# Substitutions in a minibinder against an ArnR1-like protein

The target is the ArnR1-like winged helix-turn-helix domain-containing protein from Nitrososphaerota.

Target sequence: MKNRSDIEVMASILRSATNGWEYKTSMMNTAAISHSQLIRYLAIGIEKELIEYSGTTGLYRTTESGVFYLRKYEQMVSMLPSVPEILDLEKDPDSPKSPDHVYSSVS

Starting binder sequence: SEEEAEEARKVLMEVFFYMVVFPEEFPDRKARLRFVRRILGERIPNRRIRRFMLEVFRRLMREVLENQ

Backbone model:
């Protein structure tokens, strides 16, 4: 039940075609998207030169720019804080100065 | 909240995507920081979360986006 962002779907498509020329159906299966969704992402990827199309073979391959994009995306994801880490900013669950704890230690 | 934390993660993912795809609109660190600060201010009400995510973005800039 996940609504993946465009960046996540694009990364999955690019990843699938990094090791050589790839079929549309294989990319659809890897990214778990429909044919019409794939066509939209491929149009964007080609426009931004992240993936290339061969009119001779009808296949797709991730470009050097696409590999660069993937590496930057993967680095960024690895540096994002988790939801629990962010949630800790809203509370003070283990503060040594909690009202009950401070009261006990003063006494 | 969990919703606000998830939104904060989405903001950084979306901003990162935009800066990688349209690098000419962000010629320097100041331009990148100004944009991220604006989007966080629009979408993330909690000031502590905004401040934390901005620090995360500064690290992203240094380690992922910085051009030599």
């Amino acid at each position: 039940m996940k609504n993946r962002s465009d960046i996540e779907v694009m990364a999955s498509i690019l990843r699938s075609a990094t090791n050589g020329w790839e079929y549309k159906t294989s990319m659809m299966n890897t990214a778990a998207i429909s044919h019409s969704q794939l066509i939209r992402y491929l149009a964007i990827g080609i426009e931004k030169e992240l993936i290339e199309y061969s009119g001779t073979t009808g296949l797709y391959r991730t470009t050097e720019s696409g590999v660069f994009y993937l590496r930057k995306y993967e680095q960024m994801v690895s540096m994002l804080p988790s939801v629990p880490e962010i949630l800790d900013l809203e509370k003070d669950p283990d503060s040594p100065k909690s009202p009950d704890h401070v009261y006990s230690s003063v006494s | 909240s969990e919703e606000e934390a998830e939104e904060a993660r989405k903001v950084l993912m979306e901003v990162f995507f935009y800066m990688v795809v349209f690098p000419e609109e962000f010629p320097d660190r100041k331009a990148r920081l100004r944009f991220v600060r604006r989007i966080l201010g629009e979408r993330i009400p909690n000031r502590r979360i905004r401040r934390f995510m901005l620090e995360v973005f500064r690290r992203l800039m240094r380690e992922v986006l910085e051009n030599q």

Every effect reported here rests on a model's assessment of a predicted interface, so structures and outcomes alike are computed rather than measured.

## Val20Ser, Ile49Lys and Phe52Met

This candidate is a poorer predicted binder than the starting design, which remains the current lead. Originally, Val20 in the binder's first helix rests against target Tyr69, while Ile49 and Phe52 in its third helix together cover target Pro81, Ile86, Leu89 and Glu90. Losing hydrophobic packing may be the cost, but the candidate cannot be placed reliably.

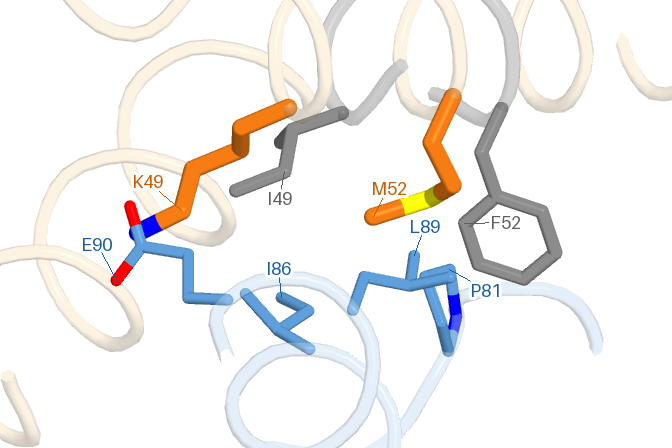
Ile49Lys and Phe52Met are shown near target Pro81, Ile86 and Leu89, with old side chains gray, new ones orange and target residues blue. In every panel, a dashed line is a polar contact in that particular model; a bond that most other predictions lack is treated as absent in the text.

## Met13Phe and Phe52His

The pair is computed to be unfavorable. In the first helix, Phe13 keeps methionine's contacts with target Met76 and Leu80 and adds Ile7, Tyr73 and Val77. Binder His52 still meets target Pro81 and Leu89, so the contacts do not explain the decline.

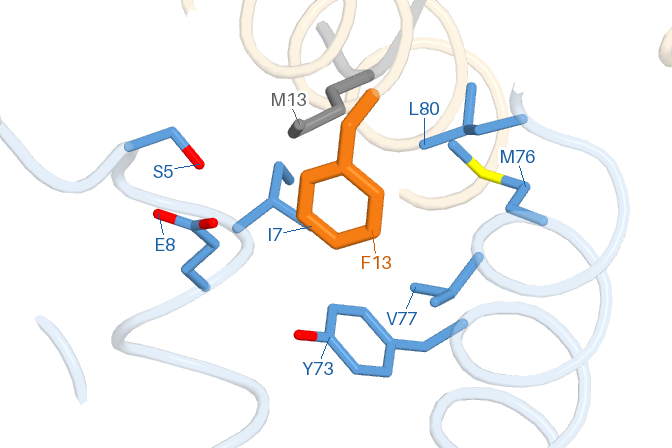
Met13Phe appears among target Ile7, Tyr73, Met76, Val77 and Leu80.

## Phe16Leu, Ile49Val and Phe52Trp

The modelled interface deteriorates, leaving no dependable pose. Binder Phe16, which lies against target Lys72 and Met76, and binder Ile49 both shrink, while position 52 grows beside target Pro81 and Leu89. All stay hydrophobic, suggesting that shape also matters.

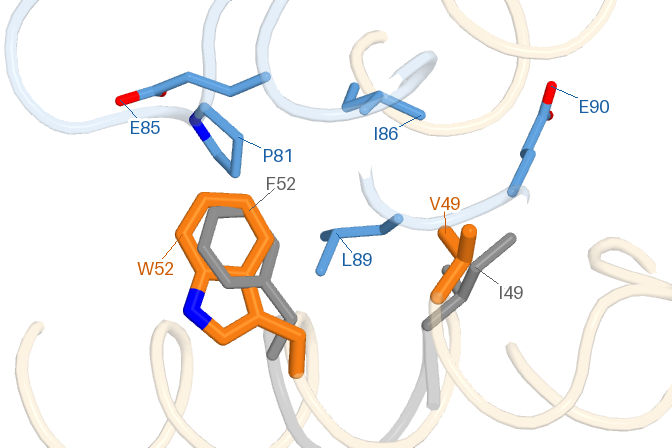
Phe52Trp and Ile49Val are drawn with target Pro81, Ile86, Leu89 and Glu90.

## Ala5Ile, Leu60Val and Val64Glu

This candidate scores far below the current lead, and its placement is uncertain. In the lead, the small Ala5 of the first helix fits against target Val83, Ile86 and Leu87. In the third helix, Leu60 meets target Met76 and Met79, and Val64 meets target Lys72 and Gln75. Crowding at 5, shorter reach at 60 and charge at 64 could each contribute.

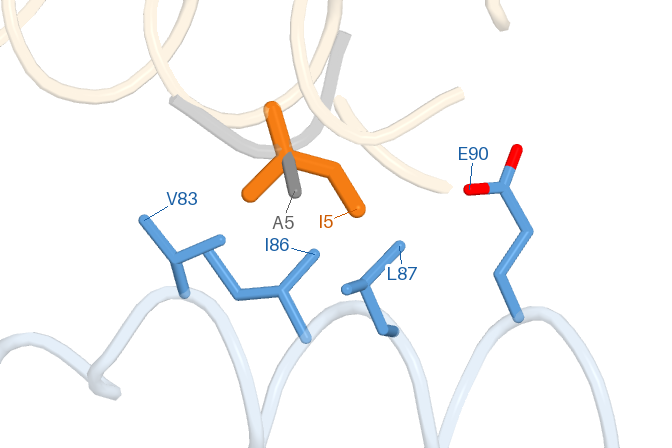
Ala5Ile is shown beside target Val83, Ile86, Leu87 and Glu90.

## Ala5Ile and Arg48Glu

By the model, this candidate is less likely to bind. Isoleucine may again crowd position 5, and glutamate's side chain cannot donate the hydrogen bond that binder Arg48 makes to the backbone of target Leu89. Without a trustworthy pose, both explanations remain tentative.

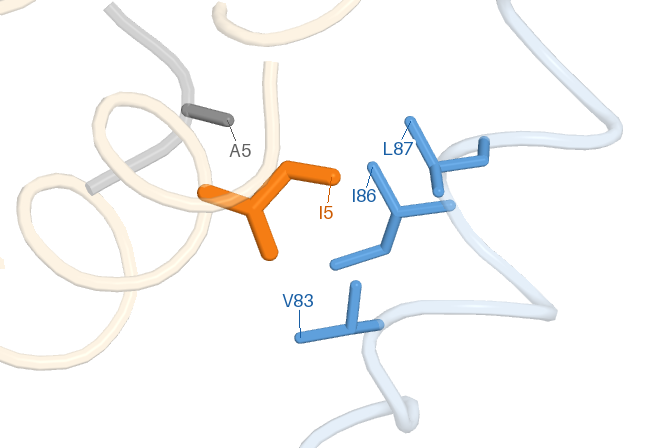
Target Val83, Ile86 and Leu87 accompany Ala5Ile.

## Val56Thr and Val64Ile

The prediction is essentially unchanged, and neither substitution is kept. In the third helix, Thr56 touches target Pro81 as the similarly shaped valine does. Binder Ile64 retains valine's contacts and extends to target Met76 and Met79, without net benefit here.

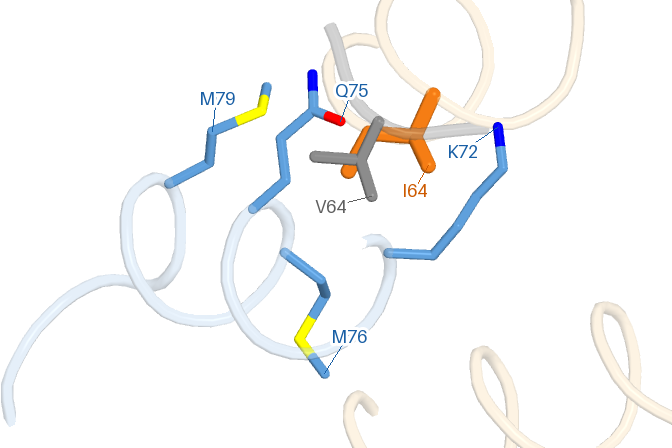
Val64Ile appears with target Lys72, Gln75, Met76 and Met79.

## Glu2Asp, Ala5Val and Val64Glu

Together these are computed to be unfavorable, and no reliable arrangement emerges. Binder Glu2 only grazes target Val83 and Leu87, so added bulk at 5 or charge at 64 seems a likelier cause, although neither is isolated.

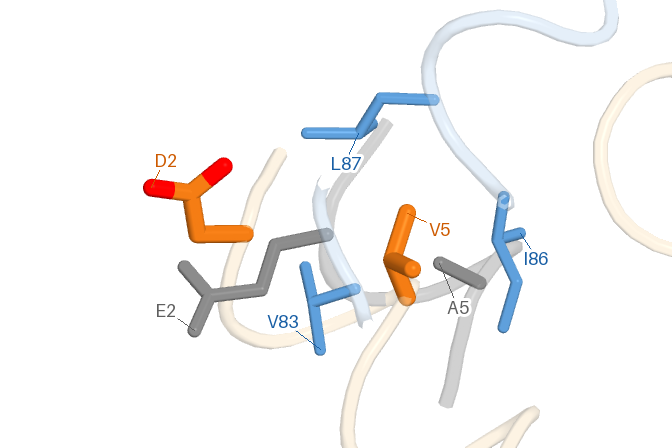
Ala5Val and Glu2Asp are drawn near target Val83, Ile86 and Leu87.

## Phe52His and Val64Ile

This candidate scores about level with the current lead and is set aside. Binder His52 preserves packing against target Pro81 and Leu89, and Ile64 again reaches target Met76 and Met79, though its backbone hydrogen bond to target Lys72 is absent. The substitutions may be individually neutral or may offset each other.

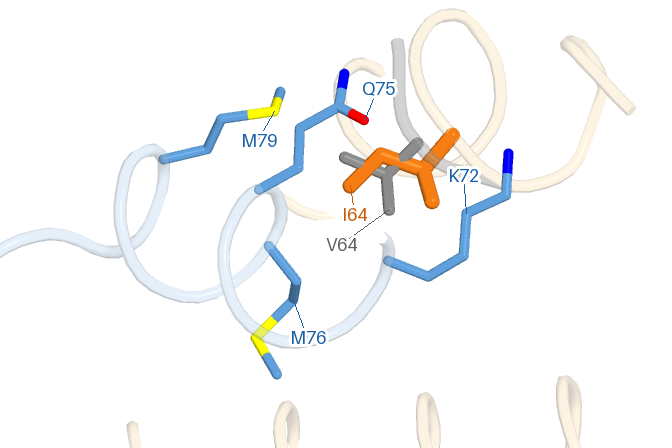
Target Lys72, Gln75, Met76 and Met79 are shown around Val64Ile.

## Phe17Tyr and Arg48Lys

The modelled interface improves, making this the current lead. In the first helix, Tyr17 keeps phenylalanine's contacts with target Ile7 and Tyr69 and adds Asp6 and Met10. Binder Lys48 trades arginine's hydrogen bond for a salt bridge with target Asp92. Elsewhere, binder Met13 gains target Ile7, and binder Glu24 forms a salt bridge with the target's own Lys48. Broader packing and charge pairing are both plausible causes.

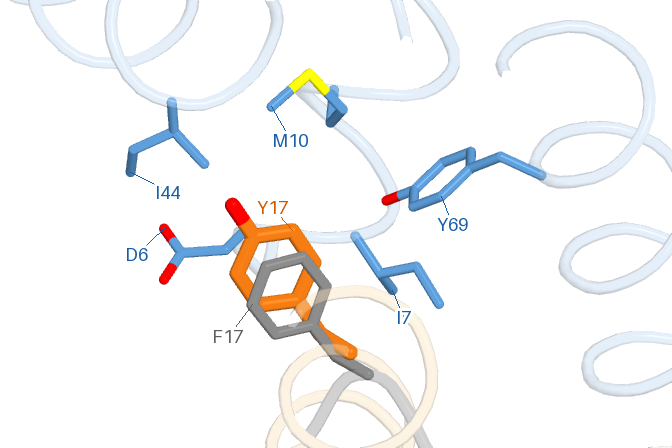
Phe17Tyr appears among target Asp6, Ile7, Met10 and Tyr69.

## Val20Leu, Leu60Met and Val64Ile

The result is a far better predicted binder and becomes the current lead, retaining Tyr17 and Lys48. Binder Leu20 keeps valine's partners, target Tyr69 and Lys72. The flexible Met60 adds target Leu80 to Met76 and Met79, and binder Ile64 also reaches both methionines. Longer nonpolar side chains probably fill this surface more completely. Since Val64Ile brings no net gain in earlier pairings, the benefit may depend on the other substitutions or on their combination.

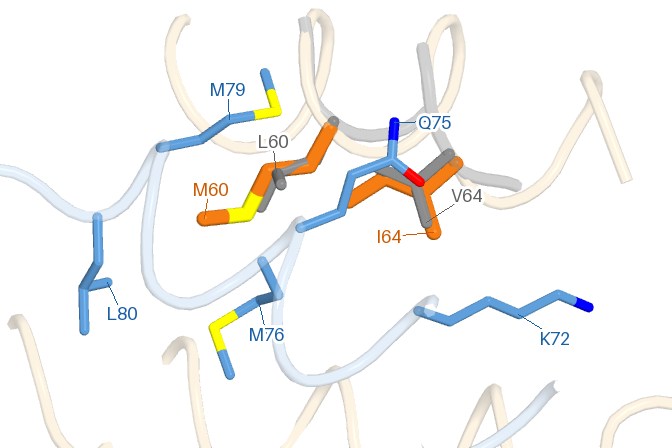
Val64Ile and Leu60Met are shown with target Lys72, Gln75, Met76, Met79 and Leu80.

## Tyr17Glu, Leu20Asp and Glu63Ala

Against the new lead, the modelled interface deteriorates sharply. Binder Glu17 and Asp20 form salt bridges with target Lys48 and Lys72, respectively, but give up packing against target Asp6, Met10 and Tyr69. Binder Phe16 loses target Ile7, and binder Phe22 and Glu24 lose target Lys48, while Ala63 still touches target Met79. The new charge pairs apparently cannot repay these losses.

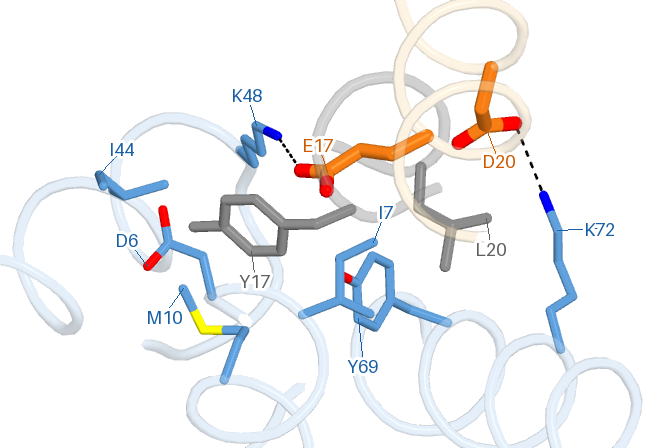
Tyr17Glu and Leu20Asp are drawn with target Ile7, Lys48, Tyr69 and Lys72.

## Met60Leu and Ile64Glu

This pair is computed to be strongly unfavorable. Restoring leucine at 60 forfeits target Leu80, and binder Glu64 keeps only target Lys72, losing Gln75, Met76 and Met79. A carboxylate probably suits this methionine-rich patch poorly, despite the nearby lysine, though the reversion may share responsibility.

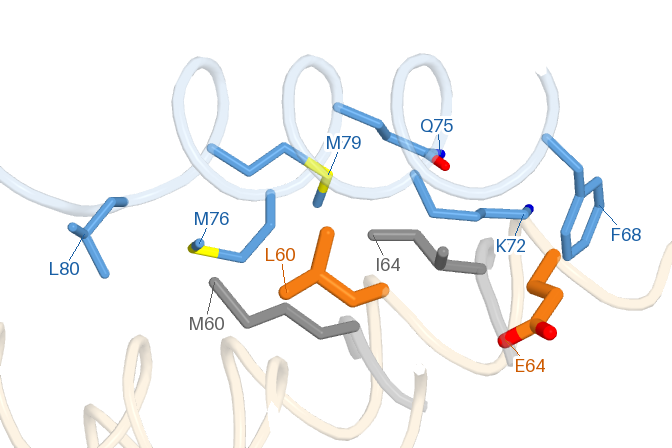
Met60Leu and Ile64Glu appear beside target Lys72, Gln75, Met76, Met79 and Leu80.

## Arg9Val, Met60Pro and Glu63Thr

The model finds this candidate much less likely to bind and cannot position it with confidence. In the lead, Arg9 of the first helix lies along target Leu80 and Ile86 and hydrogen-bonds to the backbone of Pro81, a bond valine's side chain cannot make. Proline may also distort the third helix, where binder Met60 and Glu63 both meet target Met79.

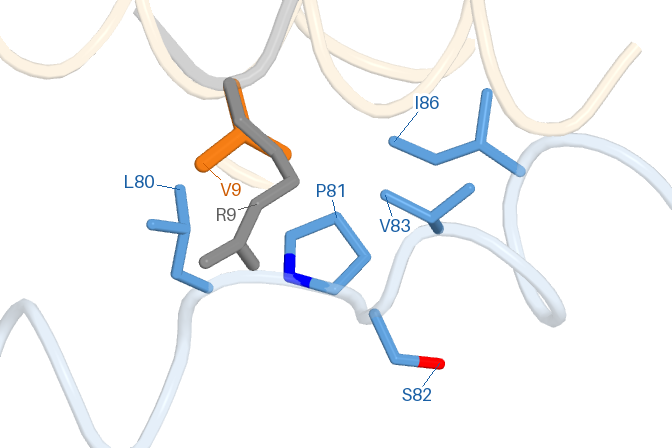
Arg9Val, laid onto the earlier design's pose, is shown near target Leu80, Pro81 and Ile86.

## Met13Tyr and Asn46Ser

The computed effect is about neutral, so the current lead stands. Binder Tyr13 keeps methionine's contacts with target Ser5, Ile7, Glu8, Met76 and Leu80 and adds Tyr73, suggesting room for a ring. In a binder loop, Ser46 loses asparagine's marginal contact with target Glu90, while binder Lys48 gains a hydrogen bond to the backbone of target Leu89.

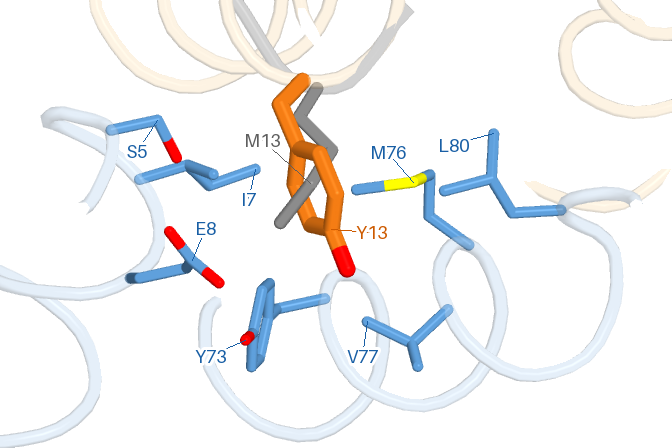
Met13Tyr is drawn among target Ser5, Ile7, Glu8, Tyr73, Met76 and Leu80.

## Met13Gln, Tyr17His and Leu20Tyr

This combination scores far below the current lead. Hydrogen bonds appear from binder Gln13 to target Glu8 and Tyr73, from His17 to target Tyr69, and from Tyr20 to the backbone of target Ser65. However, these positions stop packing against target Ser5, Asp6, Met10 and Lys72. Polar groups must shed water to pair, which may explain why the bonds do not compensate.

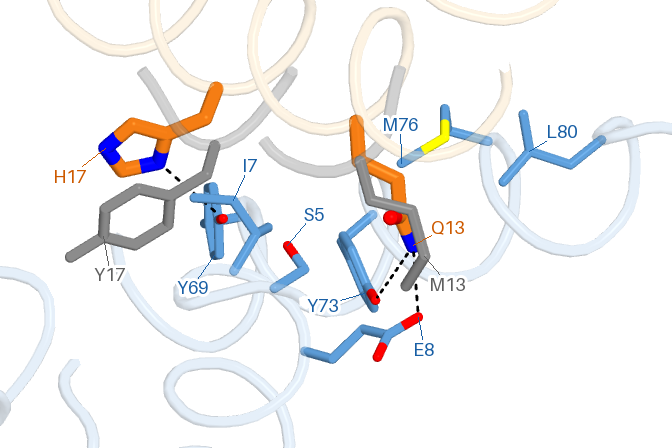
Met13Gln and Tyr17His appear with target Ile7, Glu8, Tyr69 and Tyr73.

## Tyr17His, Phe22Tyr and Glu24Trp

A much poorer predicted binder results, and the current lead is retained. Binder His17 again bonds to target Tyr69 but loses Asp6 and Met10. In the loop after the first helix, Tyr22 and Trp24 both lie against target Lys48, but the salt bridge disappears. Either loss could account for the decline.

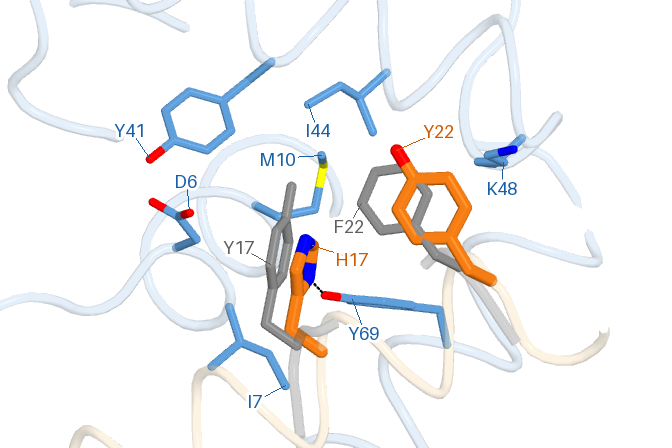
Tyr17His and Phe22Tyr are shown with target Asp6, Ile7, Met10, Lys48 and Tyr69.

## The design carrying Phe17Tyr, Val20Leu, Arg48Lys, Leu60Met and Val64Ile

The best design overall is a far better predicted binder than the start, and its interface is modelled with confidence.

Final binder sequence: SEEEAEEARKVLMEVFYYMLVFPEEFPDRKARLRFVRRILGERIPNRKIRRFMLEVFRRMMREILENQ

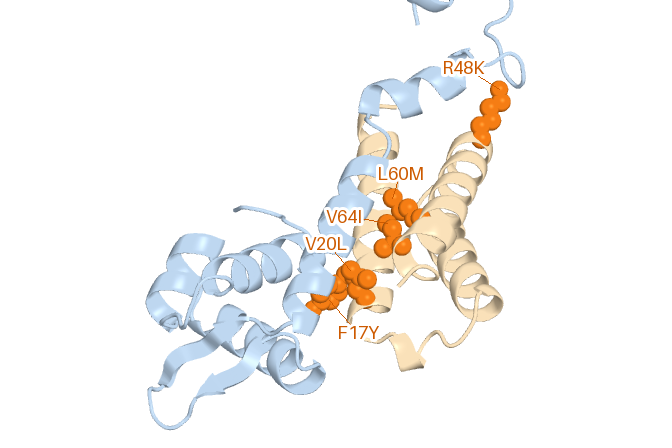
The final complex shows the target in pale blue, the binder in pale orange and the substituted side chains as orange spheres.

The predictions favor broad, mostly nonpolar packing from two binder helices around target Met76, Met79 and Leu80. The preferred combination has methionine at binder position 60, isoleucine at 64, leucine at 20 against target Tyr69 and Lys72, and tyrosine at 17 against target Asp6, Ile7 and Met10. Methionine or tyrosine serves at 13, alongside Phe16. Around target Pro81 to Leu89, the favored binder retains a small Ala5, a hydrogen-bonding Arg9, and hydrophobic Ile49, Phe52 and Met53.

Charge appears useful where it supplements packing, as with binder Glu24 and target Lys48. The role of binder Lys48 is less certain, since it ends up against target Asp94 without its earlier salt bridge.

The predictions disfavor candidates with branched bulk at 5, acidic residues at 17, 20 or 64, histidine at 17, or proline at 60, although each is seen only alongside other substitutions. More generally, they argue against exchanging established packing for additional hydrogen bonds or salt bridges.